Target, a Nocardia helix-turn-helix transcriptional regulator: MTTQHLVSRGFVDAAPVRKRIREFLDAKYSLYQLHKLTGVNTTTLGRIVNGNTSFADPDIAAIITSTTVADADAVYKPAIDPALLERIVDGEPCTPPLAKDKPAYARTLHGTYGWGSGRIADALSMSGTAVNKAISEAVA

Starting design, a 94-residue minibinder: MNELYKKFLSFYKYVMNRIDKAMEKFKESDEPEEIEKLIIELYKLADELDDLIEDESEKDEDFDKALYKEMKEMLDEIYDPIEELLKAVVKKKQ

In silico complex, binder last:
């Protein structure tokens, strides 16, 4: 059963789409996060992944199968640039981290380098409250 | 009665009627591509209902969880017959 000519507006096998959605769930992303990333409705995503849908709209299938866990990581997962961390630790002039990454930097500066909250707040341009929250989440 | 639920219910009934008409047309038609076009349109309508629920629930952190669950269950009652129609169309093309 080839789907190559179903580009002519026919529905396609949902199995590859289901597999991709499951990869996101296995990576601990929610259907809501996948919805925000792809624009595909959460009910549609849920029905595909649960096996309630045998076929998928070809446009939806294309969107989902062309979207990767790495794409979600880029949007949702905080990242630490080792070079930037080194500049921060050494006190060199640098651009502050992206807002999404700041809690991870705060946890590393506190846990690995023993920095206090005030120093971290100044270095990362964070409020003391935000620093304390980030450090507290690392303990959980 | 909640104004969102009244709006949802009105649109739900419209979509259910459109599904019934698509099923009747399937019985009369020998052209599966014609029915597949209707099925695409039906899925788009179902997606609009889903958007209505999600958009309103996003606006209100205290959105009624029981109402949300009920409306999402009603969406399955829409999607299920569309899926069955699609299965029948695919089978007929084989």
């Amino acid at each position: 059963m080839t789907t190559q000519h179903l580009v002519s507006r026919g529905f396609v096998d949902a199995a590859p789409v289901r597999k991709r959605i499951r990869e996101f769930l296995d990576a601990k992303y929610s259907l809501y996060q996948l919805h925000k990333l792809t624009g595909v409705n959460t009910t549609t995503l849920g029905r595909i992944v649960n096996g309630n849908t045998s076929f998928a709209d070809p446009d939806i299938a294309a969107i989902i199968t062309s979207t990767t866990v790495a794409d979600a990581d880029a949007v949702y997962k905080p990242a630490i640039d080792p070079a930037l961390l080194e500049r921060i630790v050494d006190g060199e002039p640098c651009t502050p981290p992206l807002a999404k990454d700041k809690p991870a930097y705060a946890r590393t500066l506190h846990g690995t380098y023993g920095w206090g909250s005030g120093r971290i707040a100044d270095a990362l341009s964070m409020s003391g409250t935000a620093v304390n929250k980030a450090i507290s989440e690392a303990v959980a | 009665m909640n104004e969102l639920y009244k709006k949802f219910l009105s649109f739900y009934k419209y979509v259910m009627n459109r599904i019934d008409k698509a099923m009747e047309k399937f019985k009369e038609s020998d052209e599966p591509e014609e029915i597949e076009k209707l099925i695409i349109e039906l899925y788009k309508l179902a997606d609009e209902l889903d958007d209505l629920i999600e958009d309103e629930s996003e606006k209100d952190e205290d959105f009624d969880k029981a109402l949300y669950k009920e409306m999402k269950e009603m969406l399955d009652e829409i999607y299920d017959p569309i899926e069955e129609l699609l299965k029948a169309v695919v089978k007929k093309k084989q």

The binder's second and third helices face the target site. It includes a loop bearing Phe11, a polar stretch from Tyr32 to Arg47, and the segment from Asn52 to Ile60. All structures and outcomes here are computed, not measured.

Each variant is built on and compared with the current lead, initially the starting design. Changed residues are the binder's, and the residues they touch are the target's.

Q: On helix 3, Glu83 meets Thr53 and hydrogen-bonds to Ser54, which Lys87 grazes. Would changing Glu83 to Ala and Lys87 to Arg hurt the predicted grip?

A: No, it should hold steady, and the lead stays. The variant's placement is too uncertain for contacts to explain why.

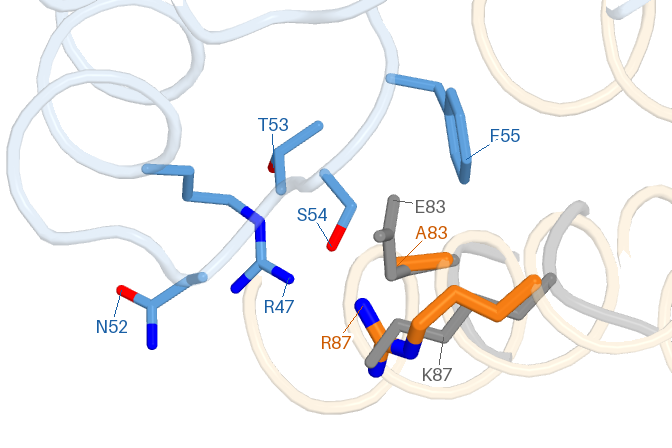
Glu83 to Ala and Lys87 to Arg near target Thr53 and Ser54, with old side chains gray, new ones orange and target residues blue. Only one of the repeated predictions is pictured each time, with dashes for its possible hydrogen bonds; the text counts only contacts that most of the models share.

Q: Leu86, on helix 3, rests against Phe11 and Phe55. Does Leu86 to Arg give a stronger or weaker predicted binder?

A: A weaker one. No reliable pose emerges, but a charged side chain probably suits this aromatic patch poorly.

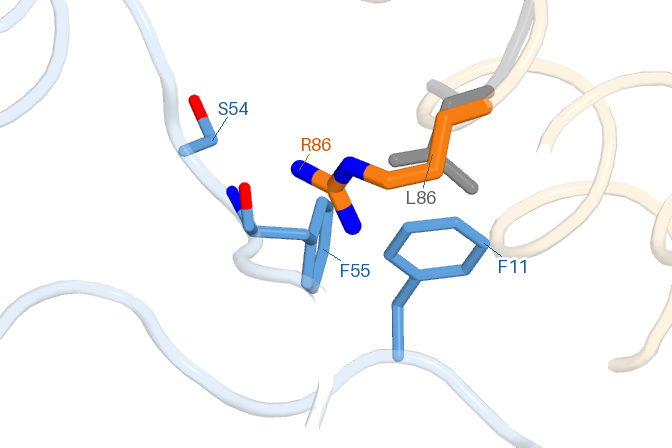
Leu86 to Arg, overlaid on the earlier pose, near target Phe11 and Phe55.

Q: On helix 2, Asp50 hydrogen-bonds to Asn41 and Thr43, and Glu54 to Thr42. Predicted gain, loss or no change from Asp50 to Ala with Glu54 to Gln?

A: Gain, and this becomes the lead. Ala50 only brushes its neighbors, while Gln54 lies against His35 and Asn41 and hydrogen-bonds to Thr42's side chain and backbone. An amide can donate hydrogen bonds as well as accept them, which may help, though either change could be responsible.

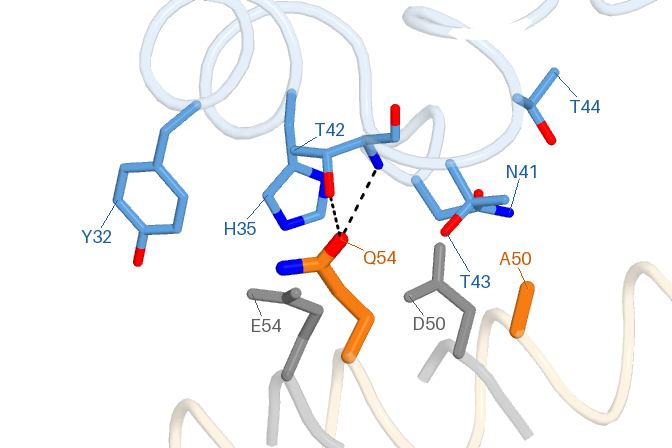
Asp50 to Ala and Glu54 to Gln near target His35, Asn41, Thr42 and Thr43.

Q: Asp80, on helix 3, forms a salt bridge with Arg47. Would Asp80 to Phe hurt the modelled grip?

A: Yes, it should weaken binding. The pose is uncertain, but losing the charge pair is a likely cause.

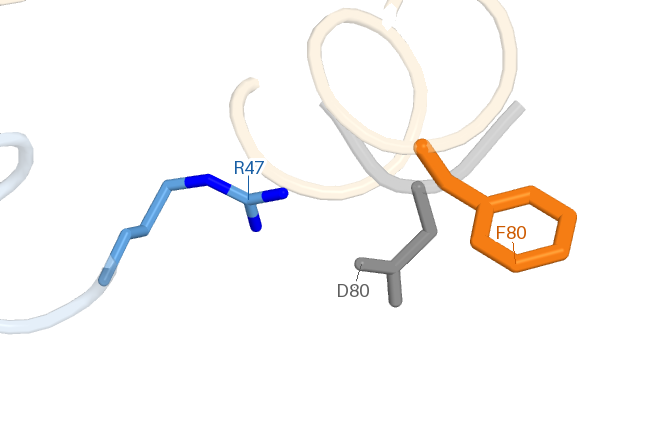
Asp80 to Phe beside target Arg47.

Q: Glu36, on helix 2, just reaches His5. Is the Glu36 to Ser variant predicted to be stronger or weaker?

A: Neither, so it is set aside. Ser36 skims His5 and Leu6, suggesting that the position contributes little in this lead.

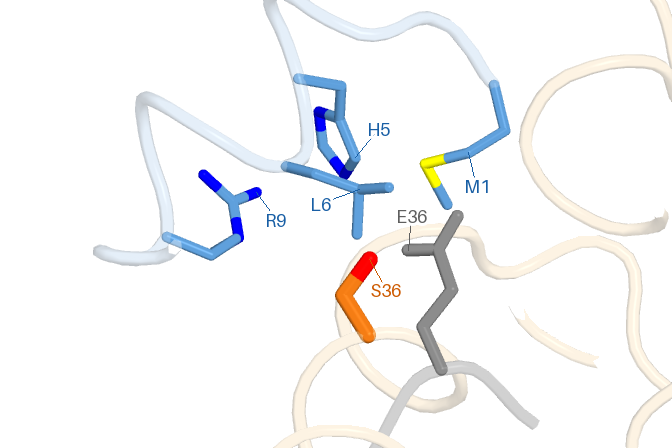
Glu36 to Ser near target His5 and Leu6.

Q: Asp47, on helix 2, now lightly touches Asn41 and Thr44. Computed gain, loss or no change from Asp47 to Met?

A: No change, and Asp stays. Met47 leans on Asp57, but a greasy side chain probably earns little against a carboxylate.

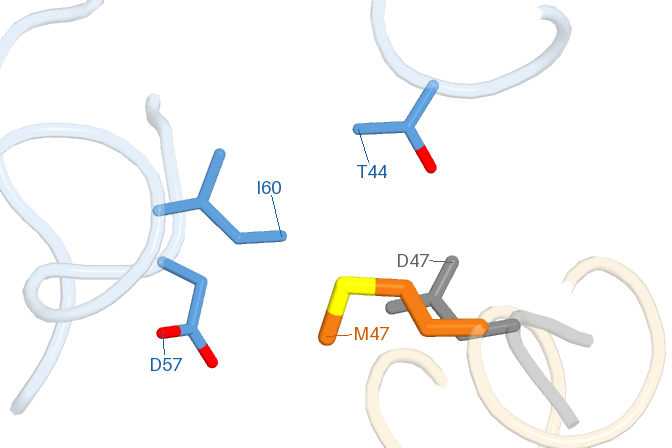
Asp47 to Met near target Thr44 and Asp57.

Q: Ile39, on helix 2, has no stable contact, while Asp76, on helix 3, forms a salt bridge with Arg47. Would Ile39 to Leu with Asp76 to Asn hurt the predicted grip?

A: No, it should improve, and both changes are kept. Leu39 grazes Phe11, and Asn76 holds Arg47 by a hydrogen bond. The binder's Lys44 gains salt bridges to target Asp57 and Asp59. Better overall seating may explain the gain, but neither change is tested alone.

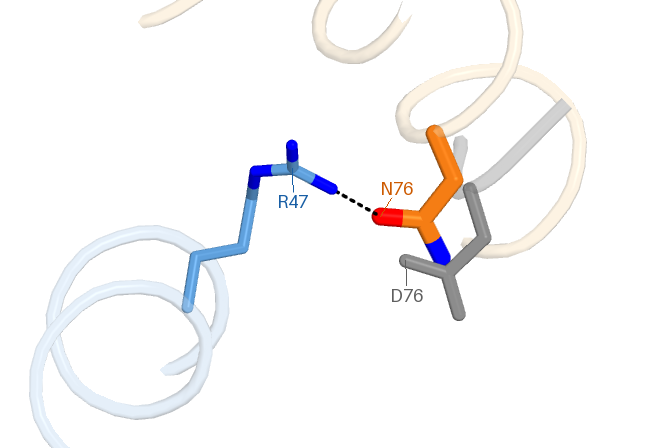
Asp76 to Asn beside target Arg47.

Q: Ile40, on helix 2, sits against Gly10 and Phe11. Does Ile40 to Leu make a stronger or weaker predicted binder?

A: A stronger one, the new lead. Leu40 keeps both contacts and adds Asp57 and Pro58, while the binder's Glu36 gains a hydrogen bond to Phe11's backbone. Branching farther from the helix probably lets leucine span both target segments.

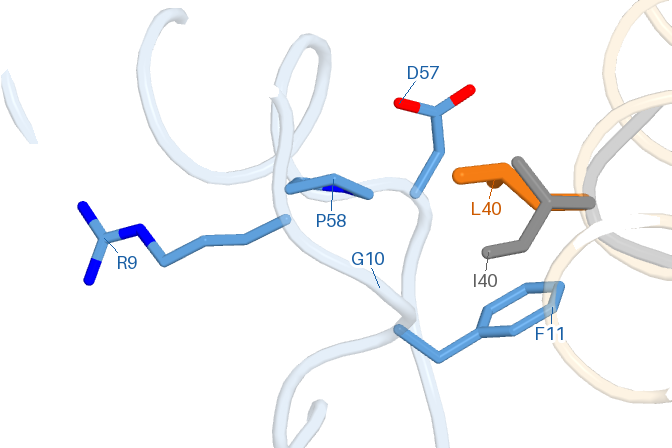
Ile40 to Leu among target Gly10, Phe11, Asp57 and Pro58.

Q: Leu40 spans those segments, and Gln54 hydrogen-bonds to Thr42. Predicted gain, loss or no change from Leu40 to Gly with Gln54 to Thr?

A: A large loss, with the binder shifting position. Gly40 scarcely reaches Phe11, and Thr54 keeps its packing but loses the hydrogen bonds. Either could be costly, and glycine may also loosen the helix.

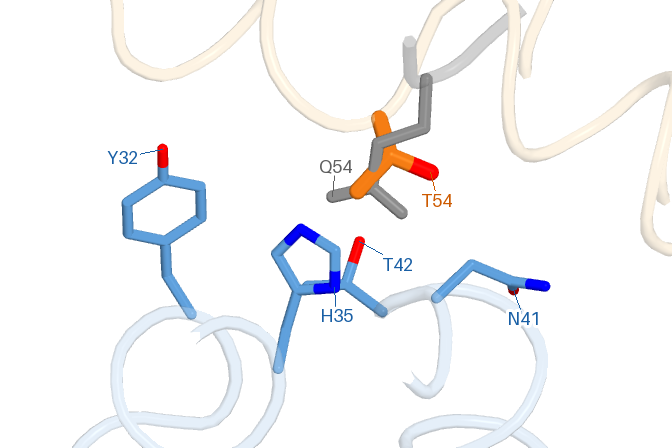
Gln54 to Thr near target His35, Asn41 and Thr42.

Q: Besides bonding to Thr42, Gln54 touches His35 and Asn41. Would Gln54 to Met alone hurt the computed grip?

A: Yes, it should weaken binding. Met54 touches the same residues without hydrogen bonding, so the amide seems to matter beyond filling space.

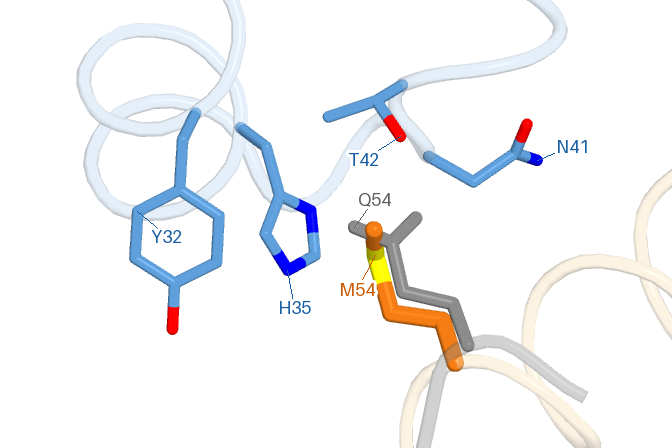
Gln54 to Met near target His35, Asn41 and Thr42.

Q: Ala50 brushes Asn41 and Thr43, while Tyr79, on helix 3, lies against Arg47. With Ala50 to Thr and Tyr79 to Glu, is predicted binding stronger or weaker?

A: Much weaker. Thr50 presses closer and Glu79 forms a salt bridge with Arg47, but the binder's Asn76 loses its bond to that arginine. Crowding at 50 or losing the ring at 79 may outweigh the new charge pair.

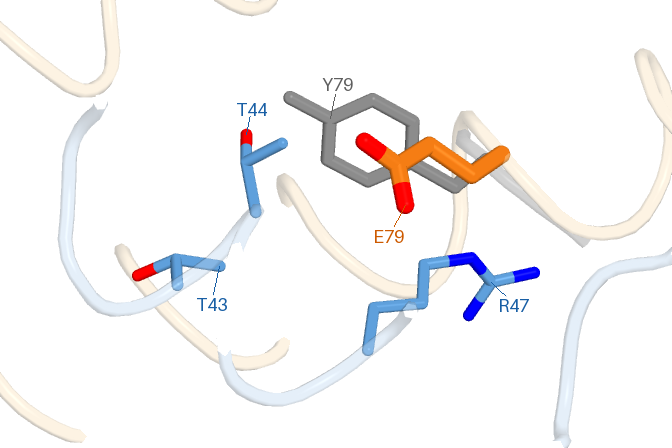
Tyr79 to Glu near target Thr43 and Arg47.

Q: Ala50 makes only that light contact with Asn41 and Thr43. Modelled gain, loss or no change from Ala50 to His?

A: A large loss. His50 packs against both, while the binder's Gln54 loses its packing against Asn41 and Thr42. There seems to be little room here, consistent with Asp and Thr also appearing in poorer designs.

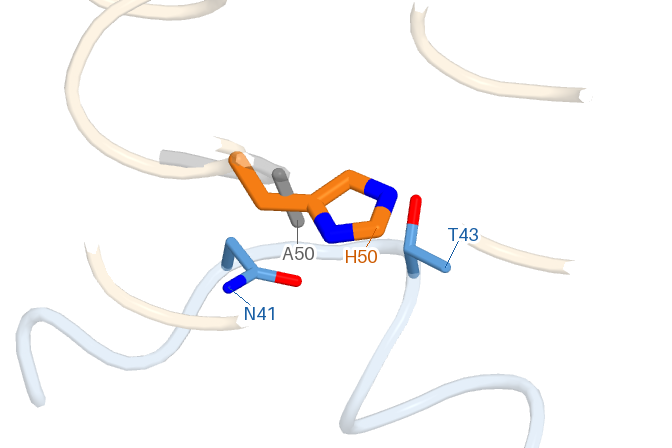
Ala50 to His beside target Asn41 and Thr43.

Q: Glu83 now hydrogen-bonds to Thr53 and Ser54. Would Glu83 to Met hurt the predicted grip?

A: No, it should hold steady, so Glu stays. Met83 trades those bonds for packing against Phe11 and Thr53. Given the earlier Ala variant too, the bonds look dispensable.

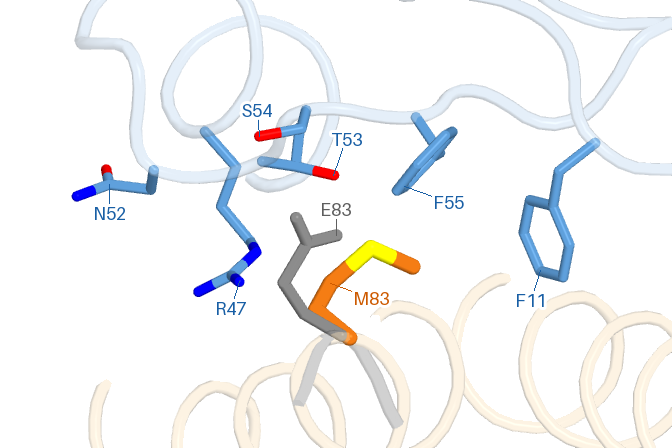
Glu83 to Met near target Phe11, Thr53 and Ser54.

Q: On helix 3, Leu75 grazes Thr43 and Asp80 pairs with Arg47. Does Leu75 to Tyr with Asp80 to Glu give a stronger or weaker predicted binder?

A: A much weaker one. Tyr75 meets Thr43 and hydrogen-bonds to Thr44, but Glu80 loses the salt bridge and the binder's Asn76 also releases Arg47. Either the bulkier ring or the longer acid could upset the fit.

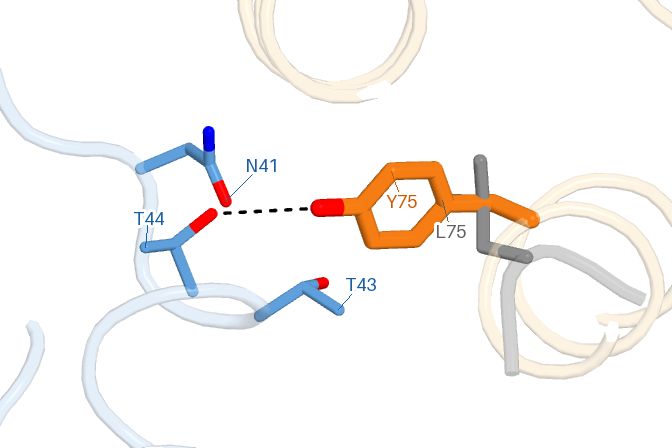
Leu75 to Tyr near target Thr43 and Thr44.

Q: Leu86 still rests on Phe11 and Phe55. Predicted gain, loss or no change from Leu86 to Val?

A: Gain, and this becomes the lead. Val86 keeps both contacts, while the binder's Glu36 and Leu39 now pack against Phe11. A smaller hydrophobic side chain may let that ring settle closer to helix 2.

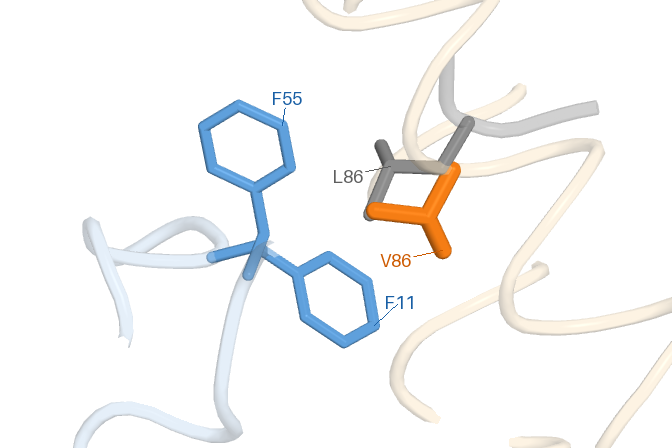
Leu86 to Val against target Phe11 and Phe55.

Q: Glu36 now touches Gly10 and Phe11 and bonds to Phe11's backbone, while Asp51, on helix 2, hydrogen-bonds to Asn41. Would Glu36 to Ala with Asp51 to Ser hurt the computed grip?

A: Yes, severely. Ala36 contacts Arg9 instead, while Ser51 still bonds to Asn41. Glu36 may have gained importance since Ser was tolerated there, but the change at 51 could share the blame.

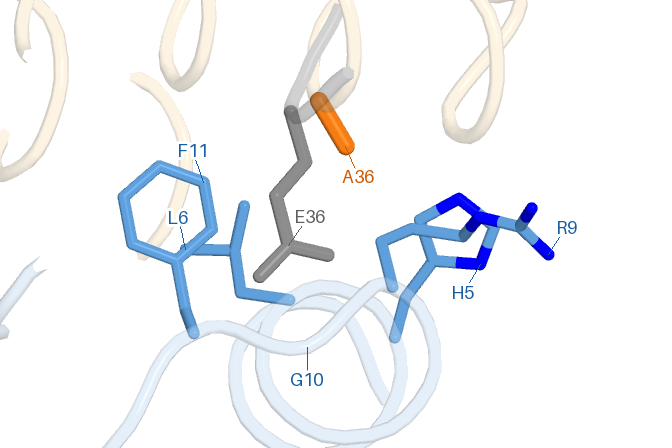
Glu36 to Ala near target Arg9, Gly10 and Phe11.

The best design carries Leu39, Leu40, Ala50, Gln54, Asn76 and Val86. It is predicted to bind far better than the start, with a confidently modelled interface.

Final design: MNELYKKFLSFYKYVMNRIDKAMEKFKESDEPEEIEKLLLELYKLADELADLIQDESEKDEDFDKALYKEMKEMLNEIYDPIEELVKAVVKKKQ

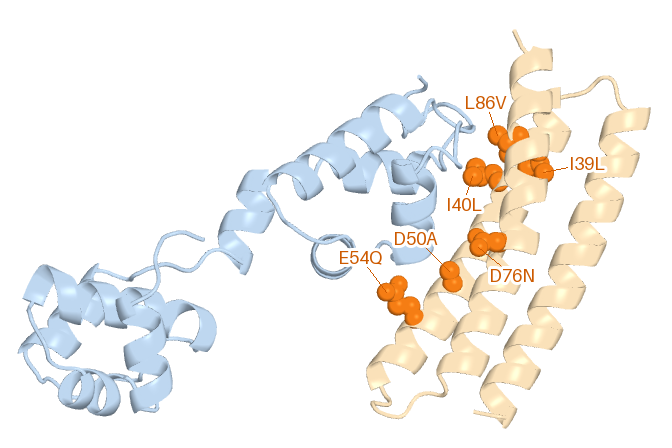
The final complex, with the target pale blue, the binder pale orange and changed side chains as orange spheres.

Around target Phe11 and Phe55, the predictions favor well-fitted hydrophobic side chains, especially Leu40 and Val86, supported by Leu39, Tyr43 and Val90. At the patch's edge, the binder's Glu36 bonds to Phe11's backbone and its Lys44 pairs with target Asp57 and Asp59.

Along the polar stretch, they favor a small Ala50 beside target Asn41 and a Gln54 that hydrogen-bonds to target Thr42. Target Arg47 is best served by Asp80's charge, alongside Asn76 and Tyr79's ring. Binder positions 47 and 83 appear more forgiving.

The predictions argue against arginine at 86, bulk at 50, and nonpolar replacements at 54 or 80. They also warn against judging a change by its new contacts alone, since these can cost its neighbors theirs.